Side-chain substitutions in a minibinder against an ATP-binding cassette domain

The starting design is a 77-residue helical minibinder, modelled with helices 3 and 4 and their connecting loop against an ATP-binding cassette domain-containing protein from the Bacteroidota/Chlorobiota group.

Target: MLEAKDLTIKFDGIPILKNLNSSFSGSNIHGIIGLNGSGKTTFFNCMAGVIKPDMGSFLWNGKTISSKEIGYIETSNYFYSNITGKEYLNIFPLTNKEFNLESFQELMHLPLQNLIETYSTGMKKKLALLAMVKQDKQIYIFDEPFNGLDMETNKILMIMIKALSNKGKTVFISSHILEPLLNICEQIHYLSNGIILKTFDKQQFGGIEKELFEKLKLKATEILKNAI

Starting design: PDYAAILEGYAKKLEKPEEKALLERLIAKFKEFQKSGDRKVGQEVLDLAQQIASDYHPDYLPYVEQVFVKTQRRLNQ

The predicted pose of the binder on its target:
């Protein structure tokens, strides 16, 4: 069980998260949906310990969360020049007893002997994920993971995300696009106005688009009636 | 680039004593390794860098990674 308690974050006095409270069941895939600028990345950065909240905290099983529990796969994976994929993997401790690089390479086909600067965006994301899976992480954060990837890489990521959940890991996925989240999440949380306004269970997924975008649809219909 | 100097700048800003102490230890061992080339000291650098890399430190982890790779390459020569 992951809990956000009274989470408040301000940048230059401007509140981004506003006394946010929520609970997230373990061993599940949680979607965080919201517009760009809604605070999704701020929420994840706070969970991962990158940003210290002005008030509140995250609790993992009743204890203050440790960044060691978290594998964070960012939207853009920044890698440093003159490092090979193999050298990068060697930096991280092998603490996952089930980790088998040879087996992963049958799926991933990463050119580990090559410099990471020669990798595609999809290859960089696969490498970042391997580095996290090599370690014994309990919580995985995927910040806009499907953005800018080819169909095969997206499918591999979805399969791996499902596999993490099936092994008892807790997964968070952000998106500004609903469709990928509907396919793999057990719950979807709508982040808006600095809080989680609503959480949808799987039986509610059929109605999410209507509930979230009905006002936009009505407004746009009225505007376009007079402009087209 | 002088990774030890860069990491010293970050260590001064750290508030958590155990995190600061660990990073300062890495820096000191890396400087010792740069000077001596001692293989035991080099292995200590690798171990400390790995310990730091097990946590998420996006601001300075890149430079810890470079310290690791430079040390490992030198040990493999």
């Amino acid at each position: 069980m992951l809990e956000a308690k009274d989470l408040t974050i301000k940048f230059d006095g401007i509140p981004i998260l506003k006394n946010l409270n929520s609970s997230f069941s373990g061993s599940n895939i949680h979607g965080i949906i919201g517009l760009n600028g809604s605070g999704k990345t701020t929420f994840f950065n706070c969970m991962a310990g990158v940003i210290k909240p002005d008030m509140g905290s995250f609790l993992w099983n009743g204890k203050t969360i440790s960044s060691k529990e978290i594998g964070y796969i960012e939207t853009s994976n920044y890698f440093y020049s003159n490092i090979t994929g193999k050298e990068y993997l060697n930096i991280f401790p092998l603490t996952n007893k089930e980790f088998n690089l040879e087996s992963f390479q049958e799926l991933m086909h990463l050119p580990l002997q090559n410099l990471i600067e020669t990798y595609s965006t999809g290859m960089k994301k696969k490498l970042a994920l391997l580095a996290m899976v090599k370690q014994d992480k309990q919580i995985y954060i995927f910040d806009e993971p499907f953005n800018g990837l080819d169909m095969e890489t997206n499918k591999i990521l979805m399969i791996m995300i499902k596999a993490l959940s099936n092994k008892g890991k807790t997964v968070f996925i952000s998106s500004h696009i609903l469709e990928p989240l509907l396919n793999i999440c057990e719950q979807i949380h709508y982040l808006s106005n600095g809080i989680i306004l609503k959480t949808f269970d799987k039986q509610q997924f059929g109605g999410i688009e209507k509930e979230l975008f009905e006002k936009l649809k009505l407004k746009a219909t009225e505007i376009l009636k007079n402009a087209i | 680039p002088d990774y030890a100097a860069i990491l010293e700048g970050y260590a001064k800003k750290l508030e958590k004593p155990e995190e600061k102490a660990l990073l300062e230890r890495l820096i000191a061992k890396f400087k010792e390794f740069q000077k001596s080339g001692d293989r035991k000291v080099g292995q200590e650098v690798l171990d400390l860098a790995q310990q730091i890399a097990s946590d998420y430190h996006p601001d300075y982890l890149p430079y810890v990674e470079q310290v690791f790779v430079k040390t490992q390459r030198r040990l493999n020569q």

On binder helix 3, Q50, A53 and S54 lie along target N90 to P93, and D55 hydrogen-bonds to target S67 and K68. The binder's loop rests on target A48, V50 and Y72. From helix 4, E65, F68 and V69 gather around target I91, while R73 pairs with target E87.

All structures and effects are computed, not measured, and come from comparing how a structure prediction model rates each interface. Each round makes one substitution in the template, the best binder so far.

In round 1, F68V decreases predicted affinity. The helix 4 phenylalanine packs against target N90 and I91, whereas valine reaches only I91. The shorter side chain probably leaves part of this surface uncovered.

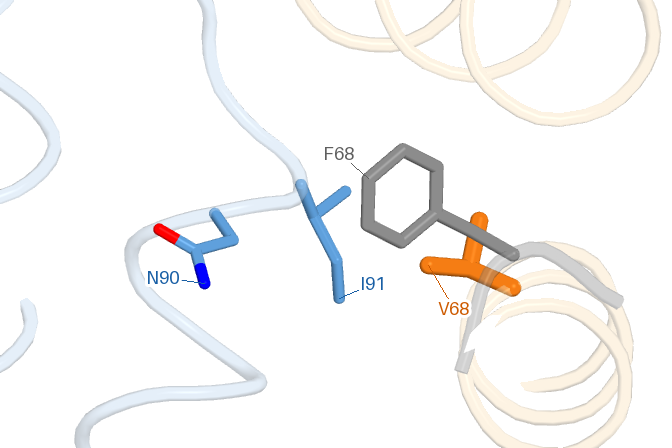
F68V beside target N90 and I91, with the old side chain gray, the new one orange and target residues blue. Throughout, dashed lines are the polar contacts of just the one model drawn; the text follows the consensus of the predictions, so the two can differ.

Round 2 tests Q72I, also on helix 4, which is predicted to bind far worse. The glutamine only grazes target N90, and with isoleucine the model finds no reliable placement for the binder. So faint a contact does not explain the loss, though a branched, nonpolar side chain may suit this polar edge poorly.

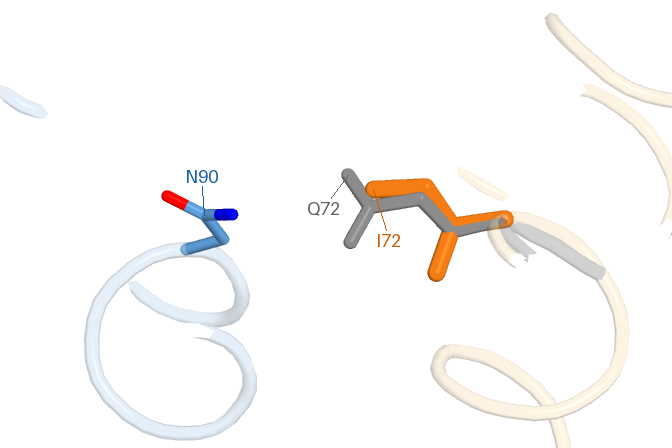
Q72I near target N90, with the variant laid onto the earlier design's pose.

R73M, in round 3, is predicted to be strongly deleterious. The arginine forms a salt bridge with target E87 and a hydrogen bond to the backbone of target N82. Methionine can make neither and holds no lasting contact. The binder also shifts, which suggests that the arginine anchors this end of helix 4.

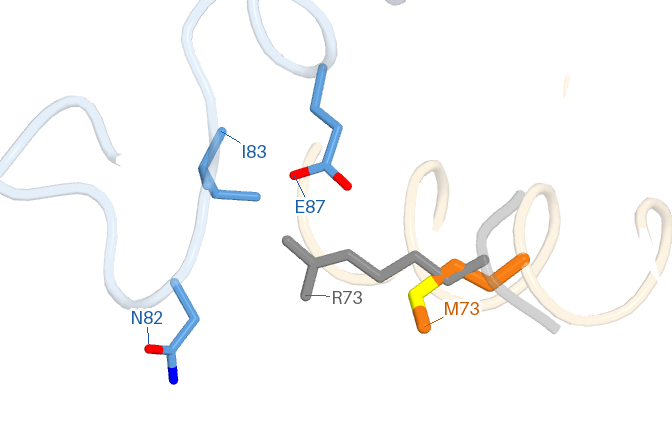
R73M with target N82, I83 and E87.

With E65Y in round 4, predicted affinity increases. The helix 4 glutamate packs only on target I91, while tyrosine contacts target Y80, Y88, I91 and F92. An aromatic ring plausibly fits this hydrophobic patch better than a carboxylate, which is costly to bury. Binder H57 also gains contact with target A48, and the variant becomes the template.

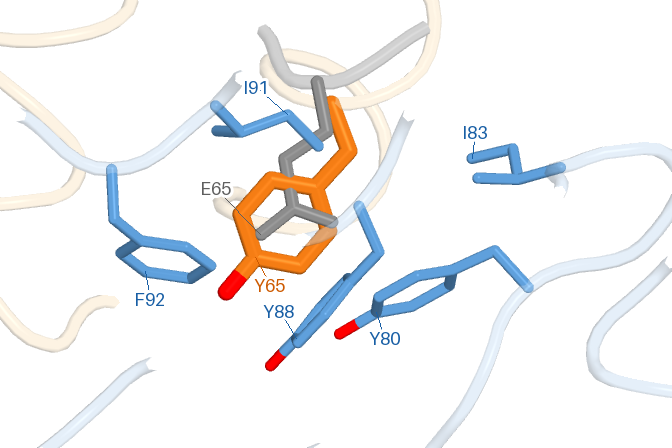
E65Y among target Y80, I83, Y88, I91 and F92.

In round 5, D55P is predicted to bind much more weakly. The helix 3 aspartate uses its backbone to hydrogen-bond to target S67 and K68, and proline instead packs on target I70 and M132. Neighboring binder S54 loses its contacts with target P93 and K137. Proline, rigid and lacking an amide hydrogen, probably distorts this part of the helix.

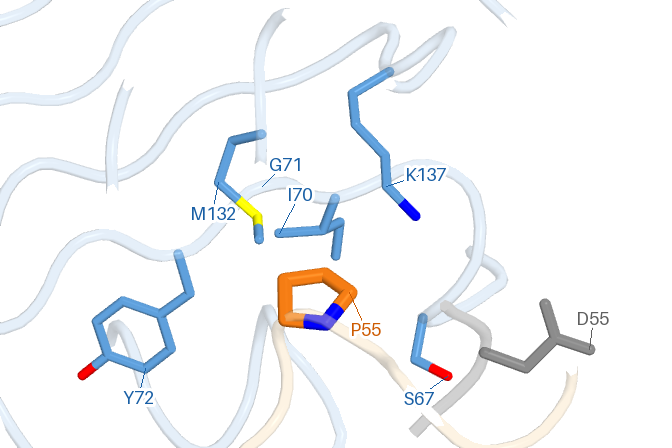
D55P with target S67, I70, G71, Y72, M132 and K137, the old binder laid onto the new pose.

Round 6 brings F68M, and predicted affinity decreases sharply. Like valine, methionine keeps target I91 but loses target N90, and binder Q72 also loses a hydrogen bond it makes to N90 in this template. Together the two variants suggest that the broad, flat ring supplies something hydrophobicity alone does not.

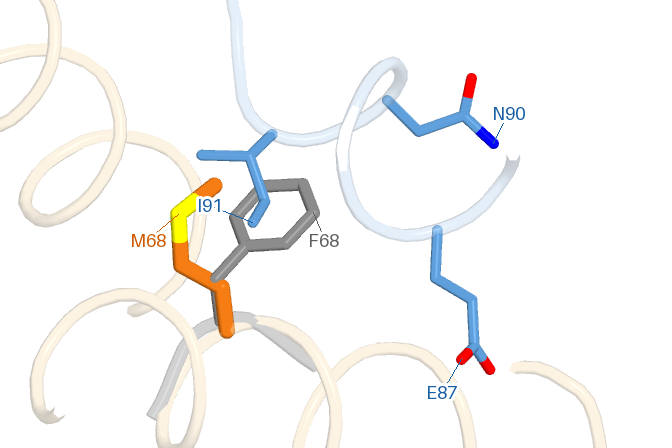
F68M with target E87, N90 and I91.

P58G, in round 7, is predicted to be beneficial. In the template this loop proline has no persistent contact, and glycine merely brushes target V50, so direct contacts do not account for the gain. A more flexible loop may let the helices settle, since binder Q50 gains a hydrogen bond to the backbone of target I91 and binder V69 regains packing on that residue. The template now carries E65Y+P58G.

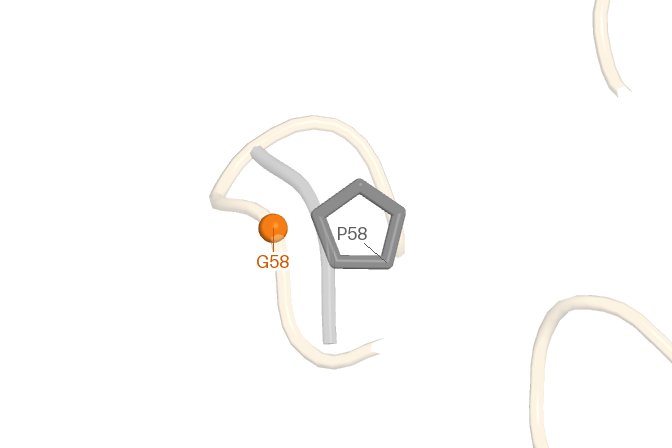
P58G, with no target residue close enough to be drawn.

Q72E leaves predicted affinity essentially unchanged in round 8, and is not retained. Glutamate hydrogen-bonds to target N90, which the glutamine hardly reaches. Set beside Q72I, this suggests that the position accepts long polar side chains, although the added bond brings no clear benefit.

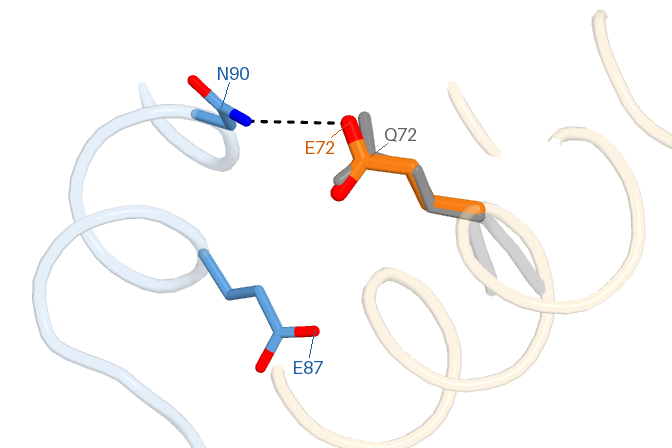
Q72E with target E87 and N90.

In round 9, A53V is predicted to be neutral, so the template stands. The helix 3 alanine packs on target F92, and valine extends that contact to target I91. The added packing may be offset by nearby losses, including the hydrogen bond from binder S54 to target Q135.

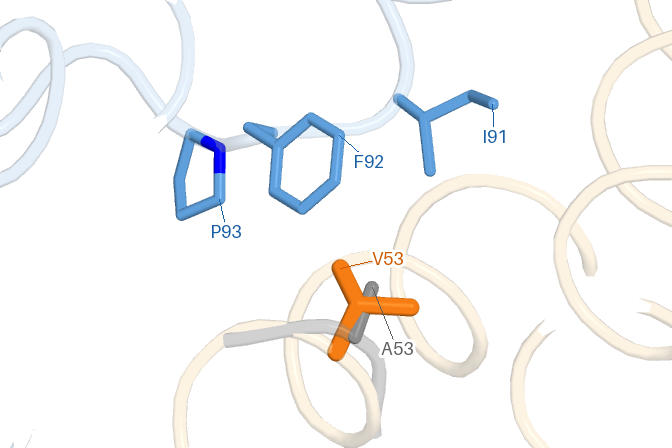
A53V against target I91, F92 and P93.

The P17K variant of round 10 is level with the template by the score and is set aside. Neither side chain at this helix 2 position maintains contact with the target, which probably explains the indifference.

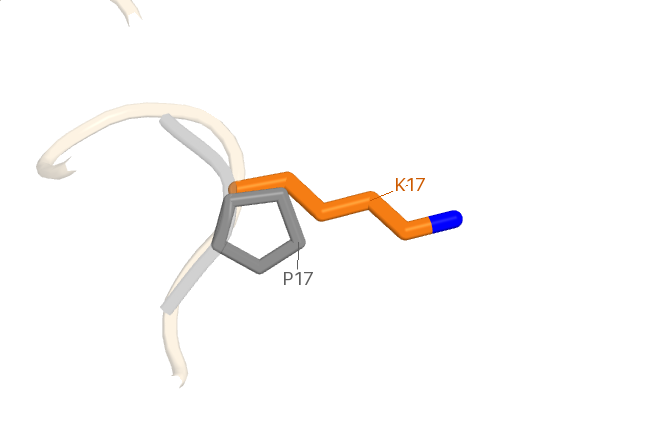
P17K, with no target residue near enough to show.

Round 11 introduces Q50K, which is predicted to bind about as well as the template. The helix 3 glutamine hydrogen-bonds to the backbone of target N90 and I91 and packs along target I91, F92 and P93. Lysine keeps only the I91 packing. The contacts do not explain why this costs so little, and the template keeps glutamine.

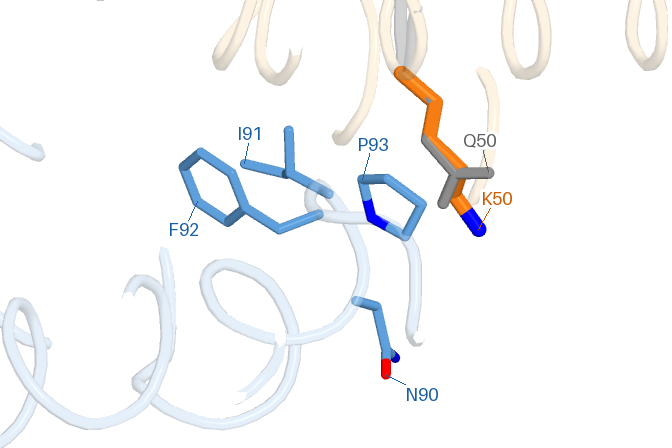
Q50K with target N90, I91, F92 and P93.

For D55E in round 12, predicted affinity holds steady and the template is unchanged. Glutamate preserves the backbone hydrogen bond to target S67 and the packing on target K68, and adds a backbone-to-backbone bond with the latter. Alongside D55P, this suggests that backbone geometry matters more here than side-chain length.

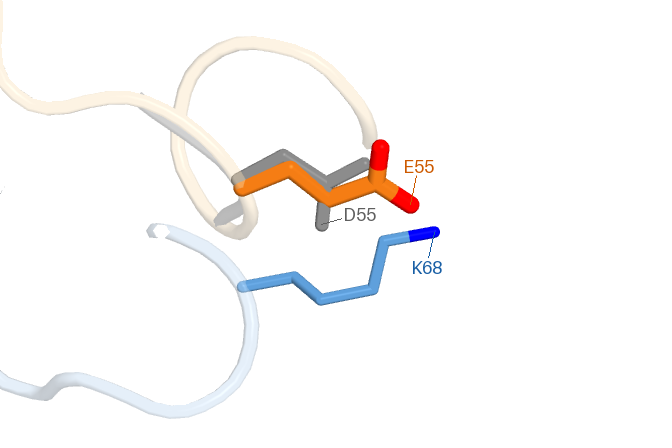
D55E beside target K68.

Q66H, in round 13, is predicted to bind neither better nor worse, and is not kept. Histidine retains the packing of the helix 4 glutamine on target I83 but drops its hydrogen bond to the backbone of target S81. That bond therefore appears dispensable.

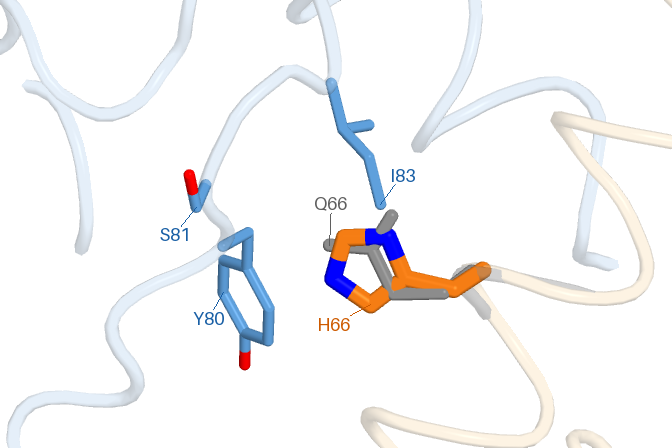
Q66H with target Y80, S81 and I83.

In round 14, E18D has no clear effect on predicted affinity, and glutamate stays. The shorter aspartate gives up the salt bridge from helix 2 to target K68. This bridge also vanishes in several other neutral variants, so it probably contributes little.

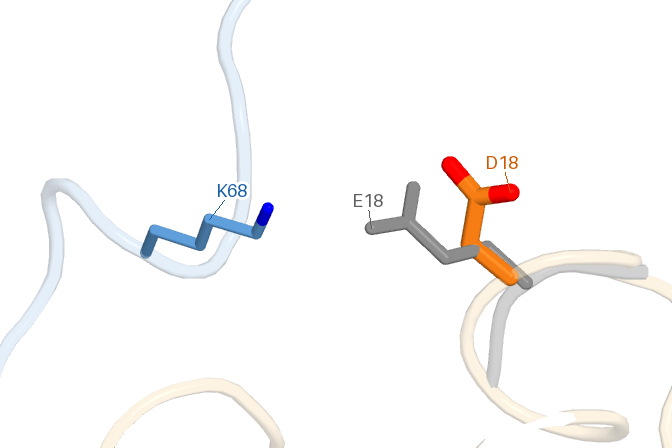
E18D near target K68.

E15D is predicted to be neutral in round 15 and is not adopted. The loop glutamate only skims target K52, and aspartate makes no stable contact, so there seems to be little to lose.

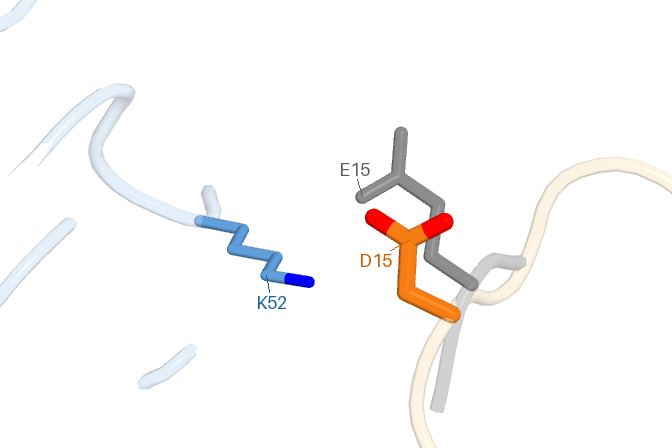
E15D near target K52.

In round 16, Y65W is predicted to bind about as tightly as the template, which keeps tyrosine. Tryptophan still covers target Y80, Y88 and I91, and trades target F92 for target Y78. The patch appears to accept either aromatic side chain, with no reward for extra bulk.

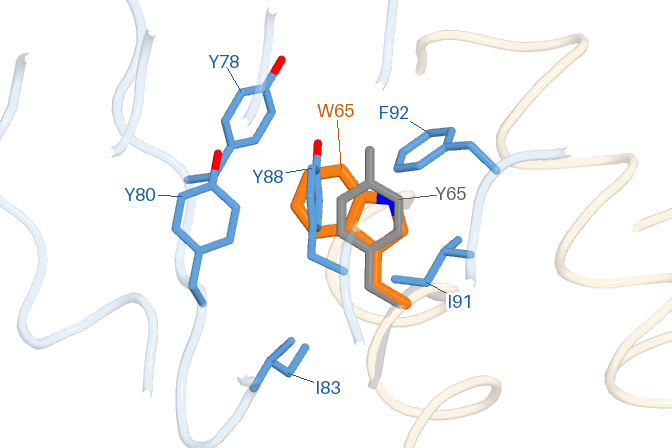
Y65W among target Y78, Y80, I83, Y88, I91 and F92.

Round 17 tests P62I, and predicted affinity stays about the same, leaving the template in place. Proline and isoleucine both pack from helix 4 onto target Y78, so either nonpolar side chain seems adequate. Binder D55 gains a backbone bond to target K68, but binder D59 comes close to the like-charged target E74, and these effects may cancel.

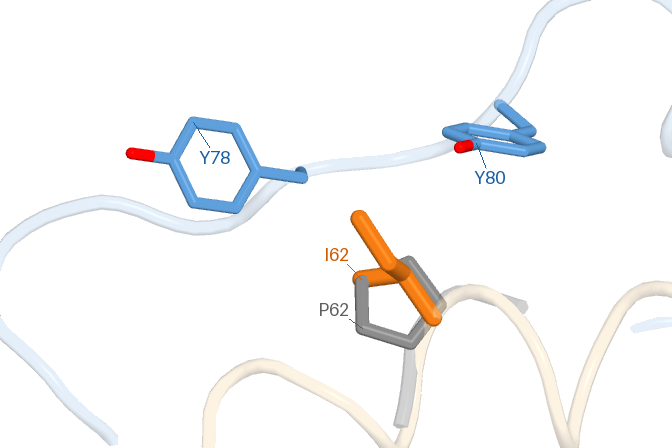
P62I with target Y78 and Y80.

The best design overall is E65Y+P58G. It has a confidently modelled interface and is predicted to bind far better than the starting design.

Final design: PDYAAILEGYAKKLEKPEEKALLERLIAKFKEFQKSGDRKVGQEVLDLAQQIASDYHGDYLPYVYQVFVKTQRRLNQ

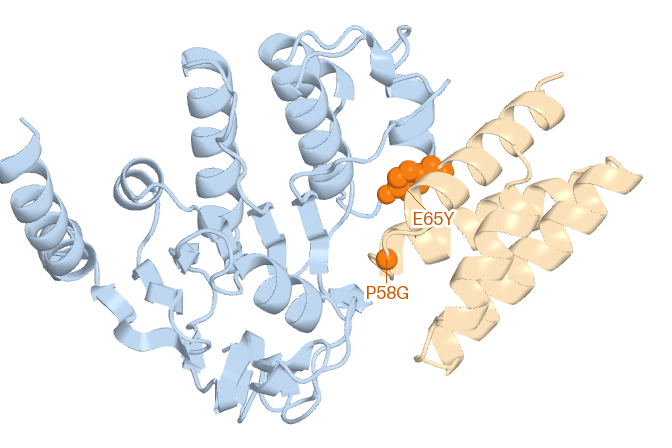
The final complex, with the target pale blue, the binder pale orange and the side chains that differ from the start as orange spheres.

Against this target, the predictions favor an interface carried by binder helix 4. They favor tyrosine or tryptophan at binder position 65, in the patch around target Y80, Y88 and I91, and phenylalanine at 68, across target N90 and I91. Arginine is preferred at 73, where it reaches target E87 and the N82 backbone. In support, they favor glycine over proline at binder position 58, aspartate or glutamate at 55, and a long polar side chain at 72. Binder positions 15, 17, 18, 50, 53, 62 and 66 each tolerate the one alternative tried. The predictions argue against valine or methionine at binder position 68, methionine at 73, isoleucine at 72 and proline at 55.